# Nanobody mutations at the interface with Partition protein C

Target, bacterial Partition protein C: MLTTTAHVVTPKVFKELIAAGLVTSARVESGDKGLVTVVRVGMNERILGAARGGVRYFQSLDGAASALQSYGIMRFEVDIAHWVPKTAVRGYKSSPAAEAESEV

Starting nanobody, numbered sequentially along the chain: EVQLVESGGGLVQPGRSLTLSCAASGFSIIGNLMGWYRQAPGKQRELVAAIQESRINYADSVKGRFTISRDNAKNSIYLQMNSLRPEDTALYYCAAFLEVRGKEGLYWGQGTQVTVSS

Computed backbone of the complex, before any changes:
Amino acid sequence: MLTTTAHVVTPKVFKELIAAGLVTSARVESGDKGLVTVVRVGMNERILGAARGGVRYFQSLDGAASALQSYGIMRFEVDIAHWVPKTAVRGYKSSPAAEAESEV
Amino acid sequence: EVQLVESGGGLVQPGRSLTLSCAASGFSIIGNLMGWYRQAPGKQRELVAAIQESRINYADSVKGRFTISRDNAKNSIYLQMNSLRPEDTALYYCAAFLEVRGKEGLYWGQGTQVTVSS
Repeated sequence: MLTTTAHVVTPKVFKELIAAGLVTSARVESGDKGLVTVVRVGMNERILGAARGGVRYFQSLDGAASALQSYGIMRFEVDIAHWVPKTAVRGYKSSPAAEAESEV
Repeated sequence: EVQLVESGGGLVQPGRSLTLSCAASGFSIIGNLMGWYRQAPGKQRELVAAIQESRINYADSVKGRFTISRDNAKNSIYLQMNSLRPEDTALYYCAAFLEVRGKEGLYWGQGTQVTVSS
């Protein structure tokens, strides 16, 4: 899933790192409960956390992209090797706005 | 107490060189992300160069002219600024991205002024 043990950072720190120009790459990949966003800062990776603590999970690429765009990240890689998209789940409704949420 | 103290700024003519120094205390620079930023009047502070271990990156506007370096024994980082231009005029800050008392954040020095003018 993740290639290294990455530190989970609060949304505030995540925004600070991006605004400070310290993010050299970004990606979205599969995590335990959905898609996670990871950025590289120097030699280390950081995972976007939820406001209440723990990792922030996205249930769609659109949700993850929207969050990254709001932080000012316009280019990122996606690794969906282990991702099960909602469109492959029985009973799925096409409601993109409902797919951007956090879970611990 | 975390402190970053910049020095080496001054008034220089275009095309000349300066070396800025940043002495860190209260933490070791070893393993930590360090950087140089600058802020010109009326502009937002911008990253100039960053270093962590062997990884270095530069802003496009200074690449090829500026070199960031580190001296672990002196707990210091440096910015060698060559081929200086009037648009390099700014207050230059040293910064460190650190975890202090379980909270990560950027820590800043007071800045050193660099003025490039005829």

All structures and binding effects described here were predicted by computation, and none was measured in a laboratory.

## Design 1

The starting nanobody was changed from N to R at position 57, in CDR2, where the asparagine only grazed target T24. Predicted binding improved, and the mutation was kept. R57 lay against T24 and hydrogen-bonded to the backbone of target G21, probably because its longer side chain spanned a gap that asparagine could not.

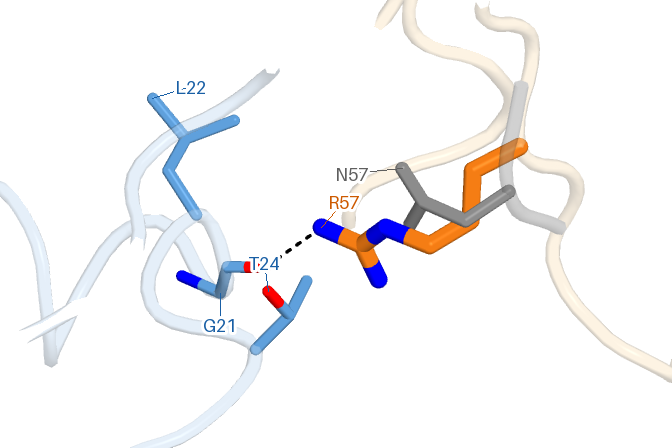
N to R at position 57, with the old side chain in gray, the new one in orange and target G21, L22 and T24 in blue. Throughout, dashed lines are the polar contacts of just the one model drawn; some don't hold up in repeat predictions, and the text doesn't count them.

## Design 2

The mutation was L to D at position 33, in CDR1. The leucine rested against target L22, V41 and G42. The result was a predicted loss against the best design so far, so L33 stayed.

D33 formed a salt bridge with target R46 and hydrogen bonds to N44 and the M43 backbone. However, the nanobody shifted, and its Y37 and Q52 lost their hydrogen bonds to the target backbone. The new polar contacts apparently did not repay the loss of these bonds and of leucine's hydrophobic fit.

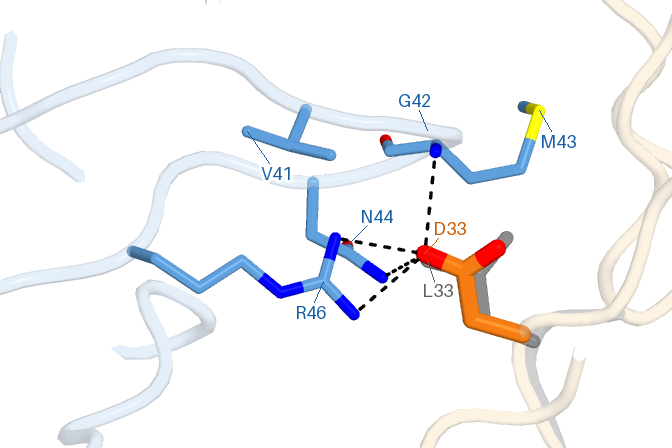
L to D at position 33 near target V41, G42, M43, N44 and R46, with the old binder laid onto the new pose.

## Design 3

This design combined Q to Y at position 52, R to M at position 55 and F to V at position 97. Q52 hydrogen-bonded to target N44 and the M43 backbone, R55 bonded to the target's G42 backbone, and F97 touched target V13, L17 and V41.

Predicted binding was greatly reduced, and none of the mutations was kept. The nanobody could not be placed reliably, so the new contacts were unknown. Removing hydrogen-bonding groups while shrinking a hydrophobic side chain may have left too little to hold it.

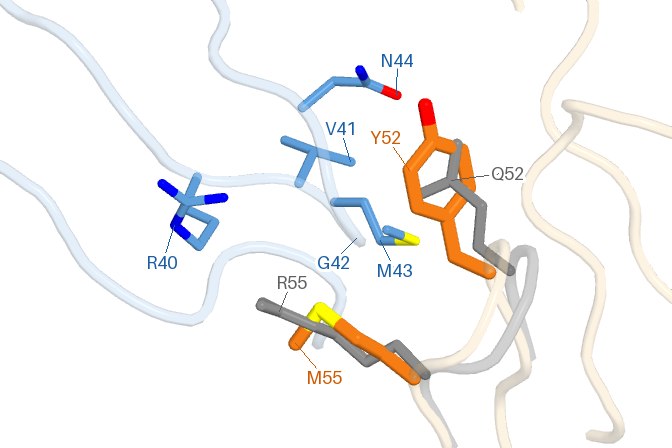
Q to Y at position 52 and R to M at position 55, laid onto the earlier pose beside target R40 to N44.

## Design 4

The mutations were R to S at position 55 and E to W at position 104, in CDR3. R55 contacted target G42 and M43 but lay near the like charge of target R40, while E104 formed a salt bridge with target R46.

The pair gave a predicted gain and was carried forward. S55 still touched target M43, and W104 lay against target V9 and R46. Relief of charge repulsion and the broad tryptophan surface could both have helped, though this design did not separate them.

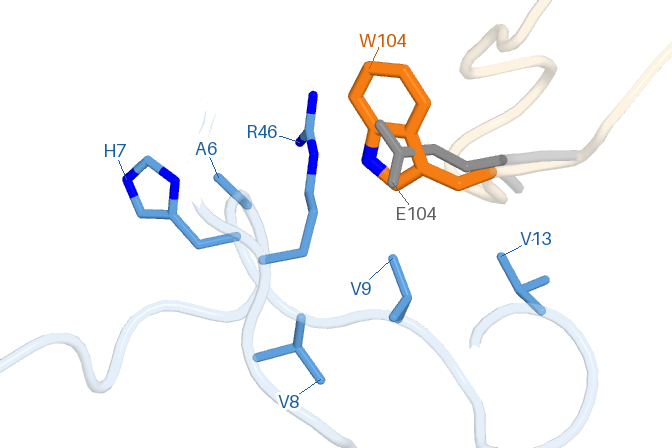
E to W at position 104, with target H7, V9, V13 and R46.

## Design 5

A single reversal, W to E at position 104, removed the ring that contacted target V9 and R46. Predicted binding was reduced, and the best design so far retained W104. Glutamate restored the salt bridge with R46 but did not cover V9. In this background, nonpolar packing seemed worth more than the charge pair, perhaps because charged groups must shed water to meet.

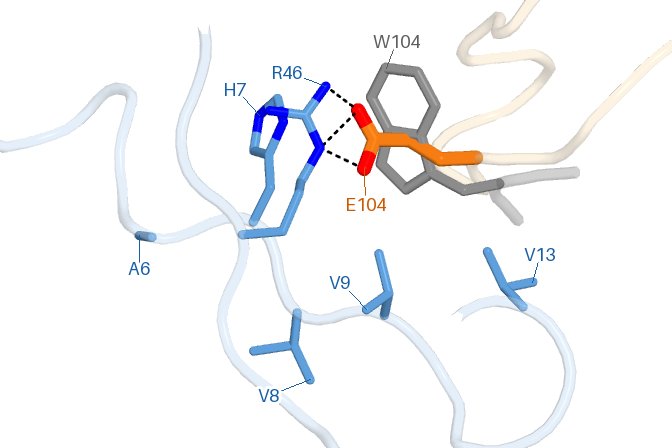
W to E at position 104, with target H7, V9, V13 and R46.

## Design 6

This design carried E to Y at position 53, S to G at position 55 and F to L at position 97. E53 and S55 both touched target M43, and F97 reached target V13, L17, V41 and R46.

A large predicted loss followed, and the set was dropped. Y53 still met target M43, but G55 had no lasting contact and L97 reached only target L17. Leucine probably underfilled the space occupied by the phenyl ring, although the CDR2 mutations may have contributed.

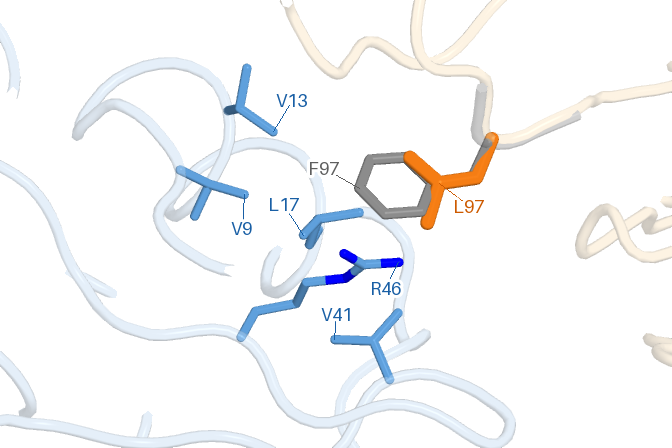
F to L at position 97, with target V9, V13, L17, V41 and R46.

## Design 7

The mutations were S to Y at position 55, L to A at position 98 and W to E at position 104. S55 touched target M43, L98 had no stable target contact, and W104 covered target V9 and R46.

Predicted binding improved, and all three were carried forward. Y55 lay across target G42 and M43, E104 paired with target R46, and A98 stayed clear of the target. Since the mutation at 104 was unfavorable alone, the gain probably came from the others. Wider packing by tyrosine was the visible candidate, but an indirect effect of A98 on CDR3 remained possible.

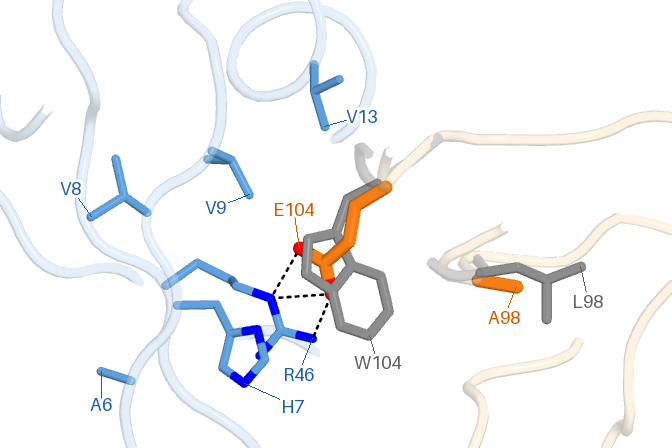
W to E at position 104 and L to A at position 98, with target V9, V13 and R46.

## Design 8

CDR3 received F to Y at position 97 and L to Y at position 106. F97 sat against target V13, L17 and V41, and L106 against E16 and L17 on the target helix.

Predicted binding fell sharply, and neither was kept. Y97 hydrogen-bonded to target R46 but lost V41, while Y106 moved over to target A20 and L22. A hydroxyl may have suited the hydrophobic patch poorly, and the ring at 106 may not have fitted leucine's place.

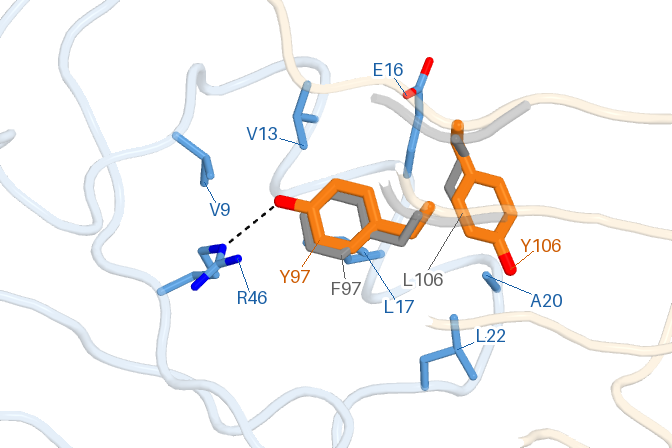
F to Y at position 97 and L to Y at position 106, with target V13, E16, L17, A20, L22 and R46.

## Design 9

This design combined E to V at position 53, Y to N at position 55 and F to D at position 97. On the target, E53 touched M43, Y55 covered G42 and M43, and F97 met V13, L17 and V41.

The predicted loss was large, and the mutations were discarded. No dependable arrangement of the complex emerged. A carboxylate facing hydrophobic residues was a plausible cause, though it was not tested alone.

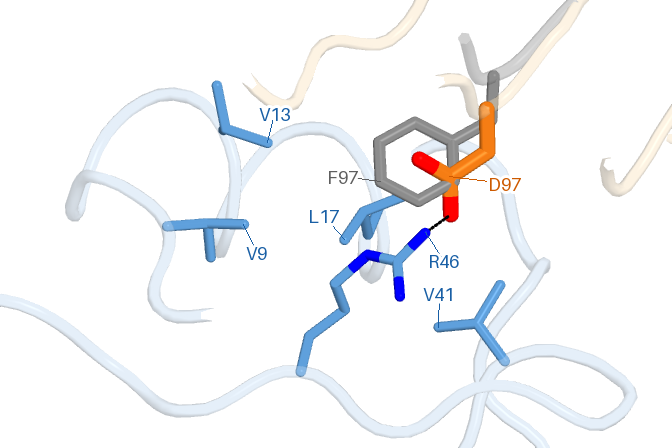
F to D at position 97, with target V9, V13, L17, V41 and R46.

## Design 10

The mutations were Y to L at position 55, R to E at position 57 and E to D at position 104. Y55 covered target G42 and M43, R57 engaged target G21 and T24, and E104 paired with target R46.

Predicted binding was reduced, leaving the best design so far in place. L55 kept the same partners, and D104 kept the salt bridge while also touching target V9. E57 lost hold of the target, and binder F97 lost target V13. The missing arginine contacts were a likely cost, consistent with design 1.

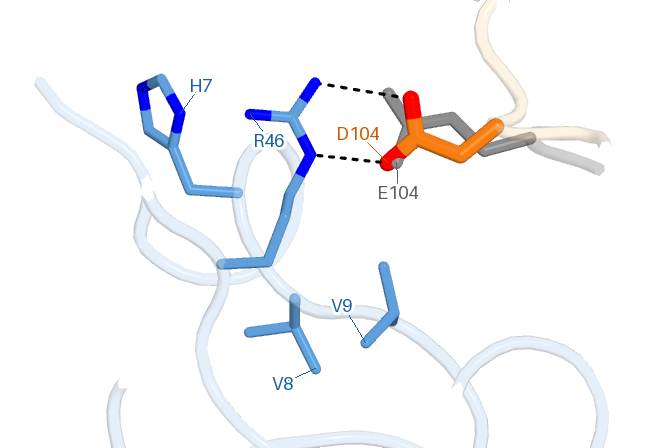
E to D at position 104, with target H7, V8, V9 and R46.

## Design 11

This design joined S to A at position 54, F to L at position 97 and L to Y at position 106. S54 only brushed target M43, F97 contacted target V13, L17 and V41, and L106 lay on target E16 and L17.

The combination brought a large predicted loss and was set aside. A54 remained peripheral, L97 retained only target L17, and Y106 met target L17 and L22. Binder Y37 also lost its hydrogen bond to target A20. Poorer CDR3 packing against the helix seemed the likeliest explanation.

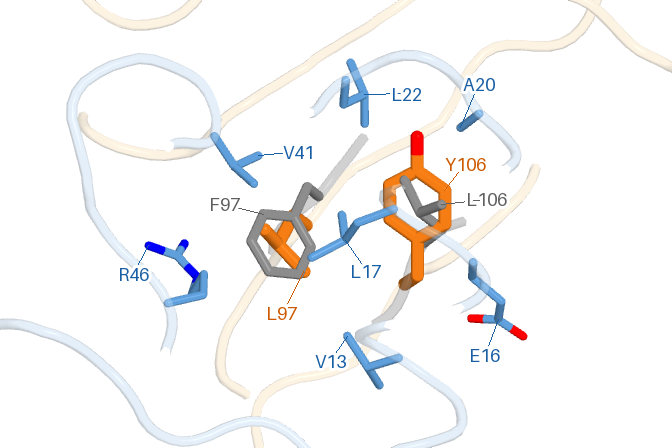
F to L at position 97 and L to Y at position 106, with target V13, E16, L17, A20, L22 and V41.

## Design 12

Here F to L at position 97 and L to Y at position 106 were made with S54 left intact. Together, the old residues covered target V13, E16, L17 and V41.

Predicted binding was greatly reduced, and the pair was dropped. L97 touched only target L17, and Y106 lay on target A20 and L22. A large loss therefore did not require the mutation at 54, although the share of each CDR3 mutation remained unresolved.

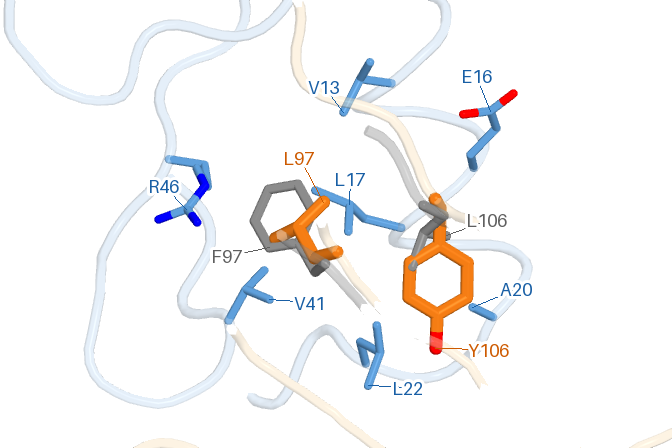
F to L at position 97 and L to Y at position 106, beside target V13, E16, L17, A20, L22 and V41.

## Design 13

The only mutation was L to T at position 106, where leucine contacted target E16 and L17. It produced a predicted loss and was not kept. T106 hydrogen-bonded to E16 but lost L17, and binder F97 exchanged target V13 and V41 for A20 and L22. This suggested that L106 both covered the helix and helped position the phenyl ring.

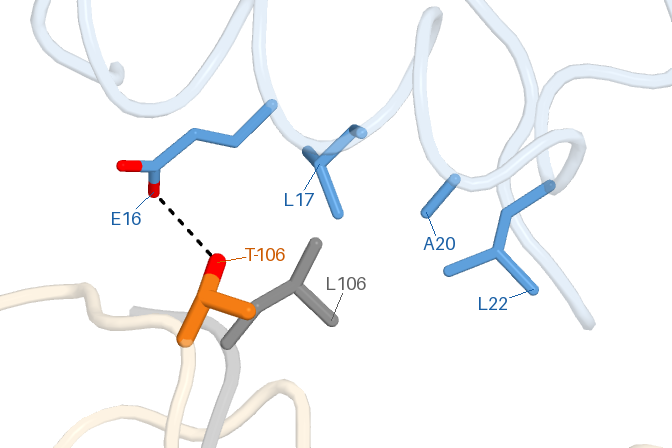
L to T at position 106, with target E16, L17, A20 and L22.

## Design 14

This design carried L to N at position 33, Q to I at position 52 and Y to V at position 55. L33 touched target L22, V41 and G42, Q52 hydrogen-bonded to target M43 and N44, and Y55 covered target G42 and M43.

Predicted binding dropped steeply, and all three were rejected. The modelled placement was too uncertain to read contacts from. Each mutation plausibly weakened the grip around the target's G42 and M43 loop, by adding polarity, removing hydrogen bonds or reducing surface.

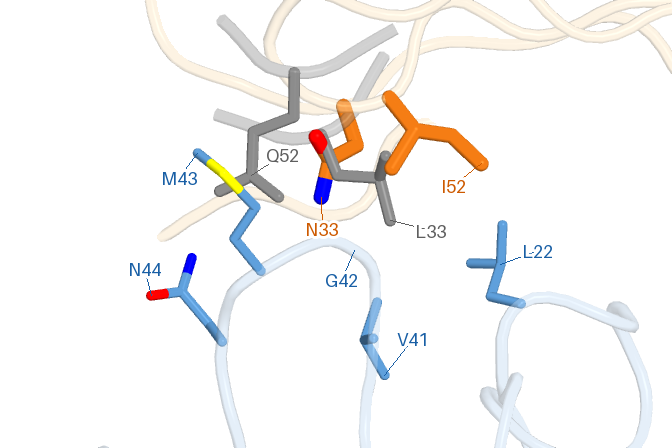
Q to I at position 52 and L to N at position 33, with target L22, V41, G42, M43 and N44.

## Design 15

The mutations were L to V at position 33, R to W at position 57 and L to I at position 106. L33 contacted target L22, V41 and G42, R57 engaged target G21 and T24, and L106 met target E16 and L17.

The outcome was a large predicted loss, and nothing was carried forward. V33 scarcely reached leucine's former partners and W57 made no persistent contact, whereas I106 still met E16 and L17. The contacts pointed toward positions 33 and 57 without clearing isoleucine.

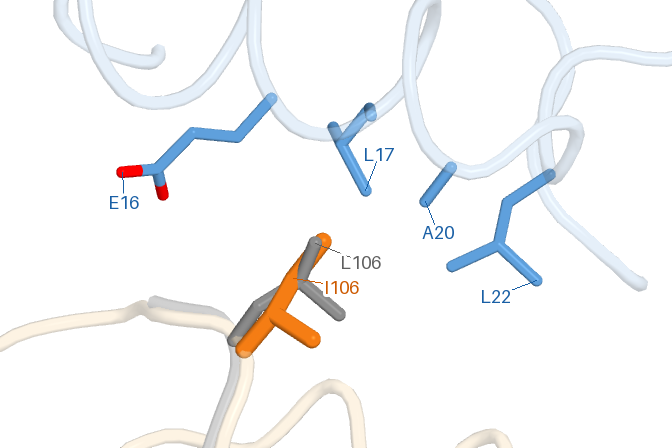
L to I at position 106, with target E16, L17, A20 and L22.

## Design 16

L to H at position 106 replaced the side chain lying on target E16 and L17. On its own it greatly reduced predicted binding, so leucine stayed. H106 kept L17 but traded E16 for target L22. A flat, polar ring was probably a poor match for these leucine surfaces.

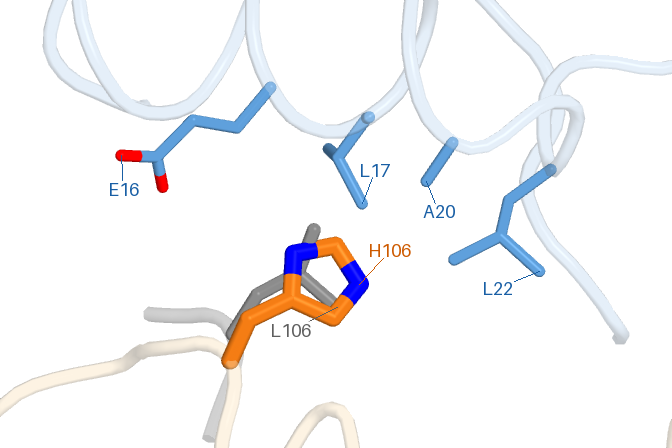
L to H at position 106, with target E16, L17, A20 and L22.

## Design 17

This design paired S to G at position 54 with L to A at position 106. S54 grazed target M43, and L106 rested on target E16 and L17.

A large predicted loss ruled out the pair. G54 remained marginal, and A106 only brushed E16. Binder F97 slipped from target V13 and V41 toward A20 and L22, as in design 13, and binder L33 lost target G42. The small alanine apparently left the neighboring ring without support.

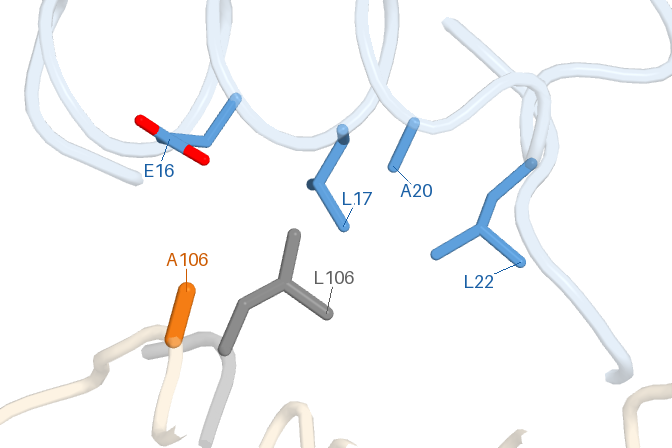
L to A at position 106, with target E16, L17, A20 and L22.

## Design 18

The mutations were E to L at position 104 and L to V at position 106. E104 formed a salt bridge with target R46, and L106 touched target E16 and L17.

Predicted binding was reduced, and neither was kept. L104 touched R46 without a charge pair, and V106 reached only E16. A new contact between binder W108 and target A20 apparently did not compensate for the lost interactions.

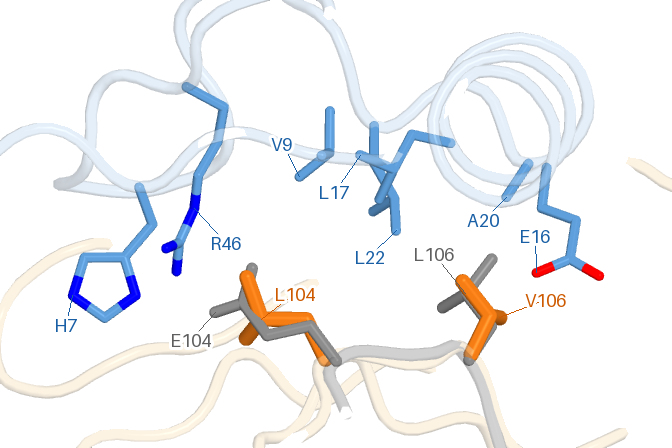
E to L at position 104 and L to V at position 106, with target V9, E16, L17, A20 and R46.

## The overall best design

Design 7 ranked highest, with this sequence: EVQLVESGGGLVQPGRSLTLSCAASGFSIIGNLMGWYRQAPGKQRELVAAIQESYIRYADSVKGRFTISRDNAKNSIYLQMNSLRPEDTALYYCAAFAEVRGKEGLYWGQGTQVTVSS

It differed from the start by R to Y at position 55, N to R at position 57 and L to A at position 98. Together these gave a large predicted gain and a confidently modelled interface.

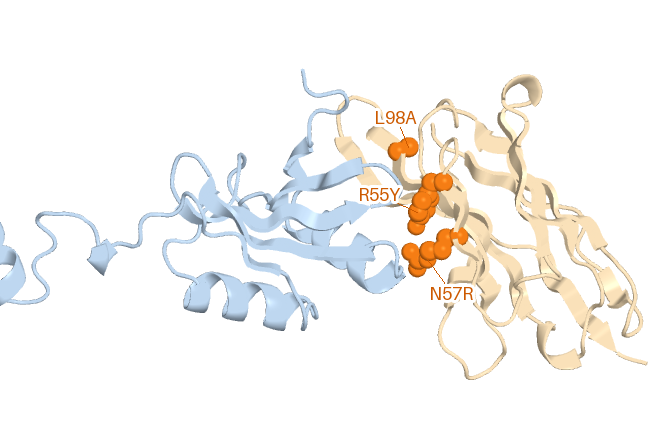
The final complex, with the target in pale blue, the binder in pale orange and side chains that differ from the start as orange spheres.

## What this target wants from a binder

The predictions favored a closely fitted hydrophobic center, with binder F97 on target V13, L17 and V41, binder L106 on target E16 and L17, and binder L33 on target L22, V41 and G42. Every design that altered one of these had reduced predicted binding, although F97 was never mutated alone. Binder Y37 and L47, which were not varied, added framework contacts to target A20 and L22.

Around that center, the predictions favored hydrogen bonds to the target backbone from binder Q52 and R57. At binder position 55, the highest-ranked design had a neutral aromatic ring over target G42 and M43, avoiding a positive charge near target R40. At binder position 104, glutamate paired with target R46, but tryptophan did better in the direct comparison and was never tried alongside Y55 and A98.

The predictions argued against shrinking the central hydrophobic side chains, making them polar, putting a ring at position 106 or giving up R57. New hydrogen bonds and salt bridges did not make up for disturbed packing at the center.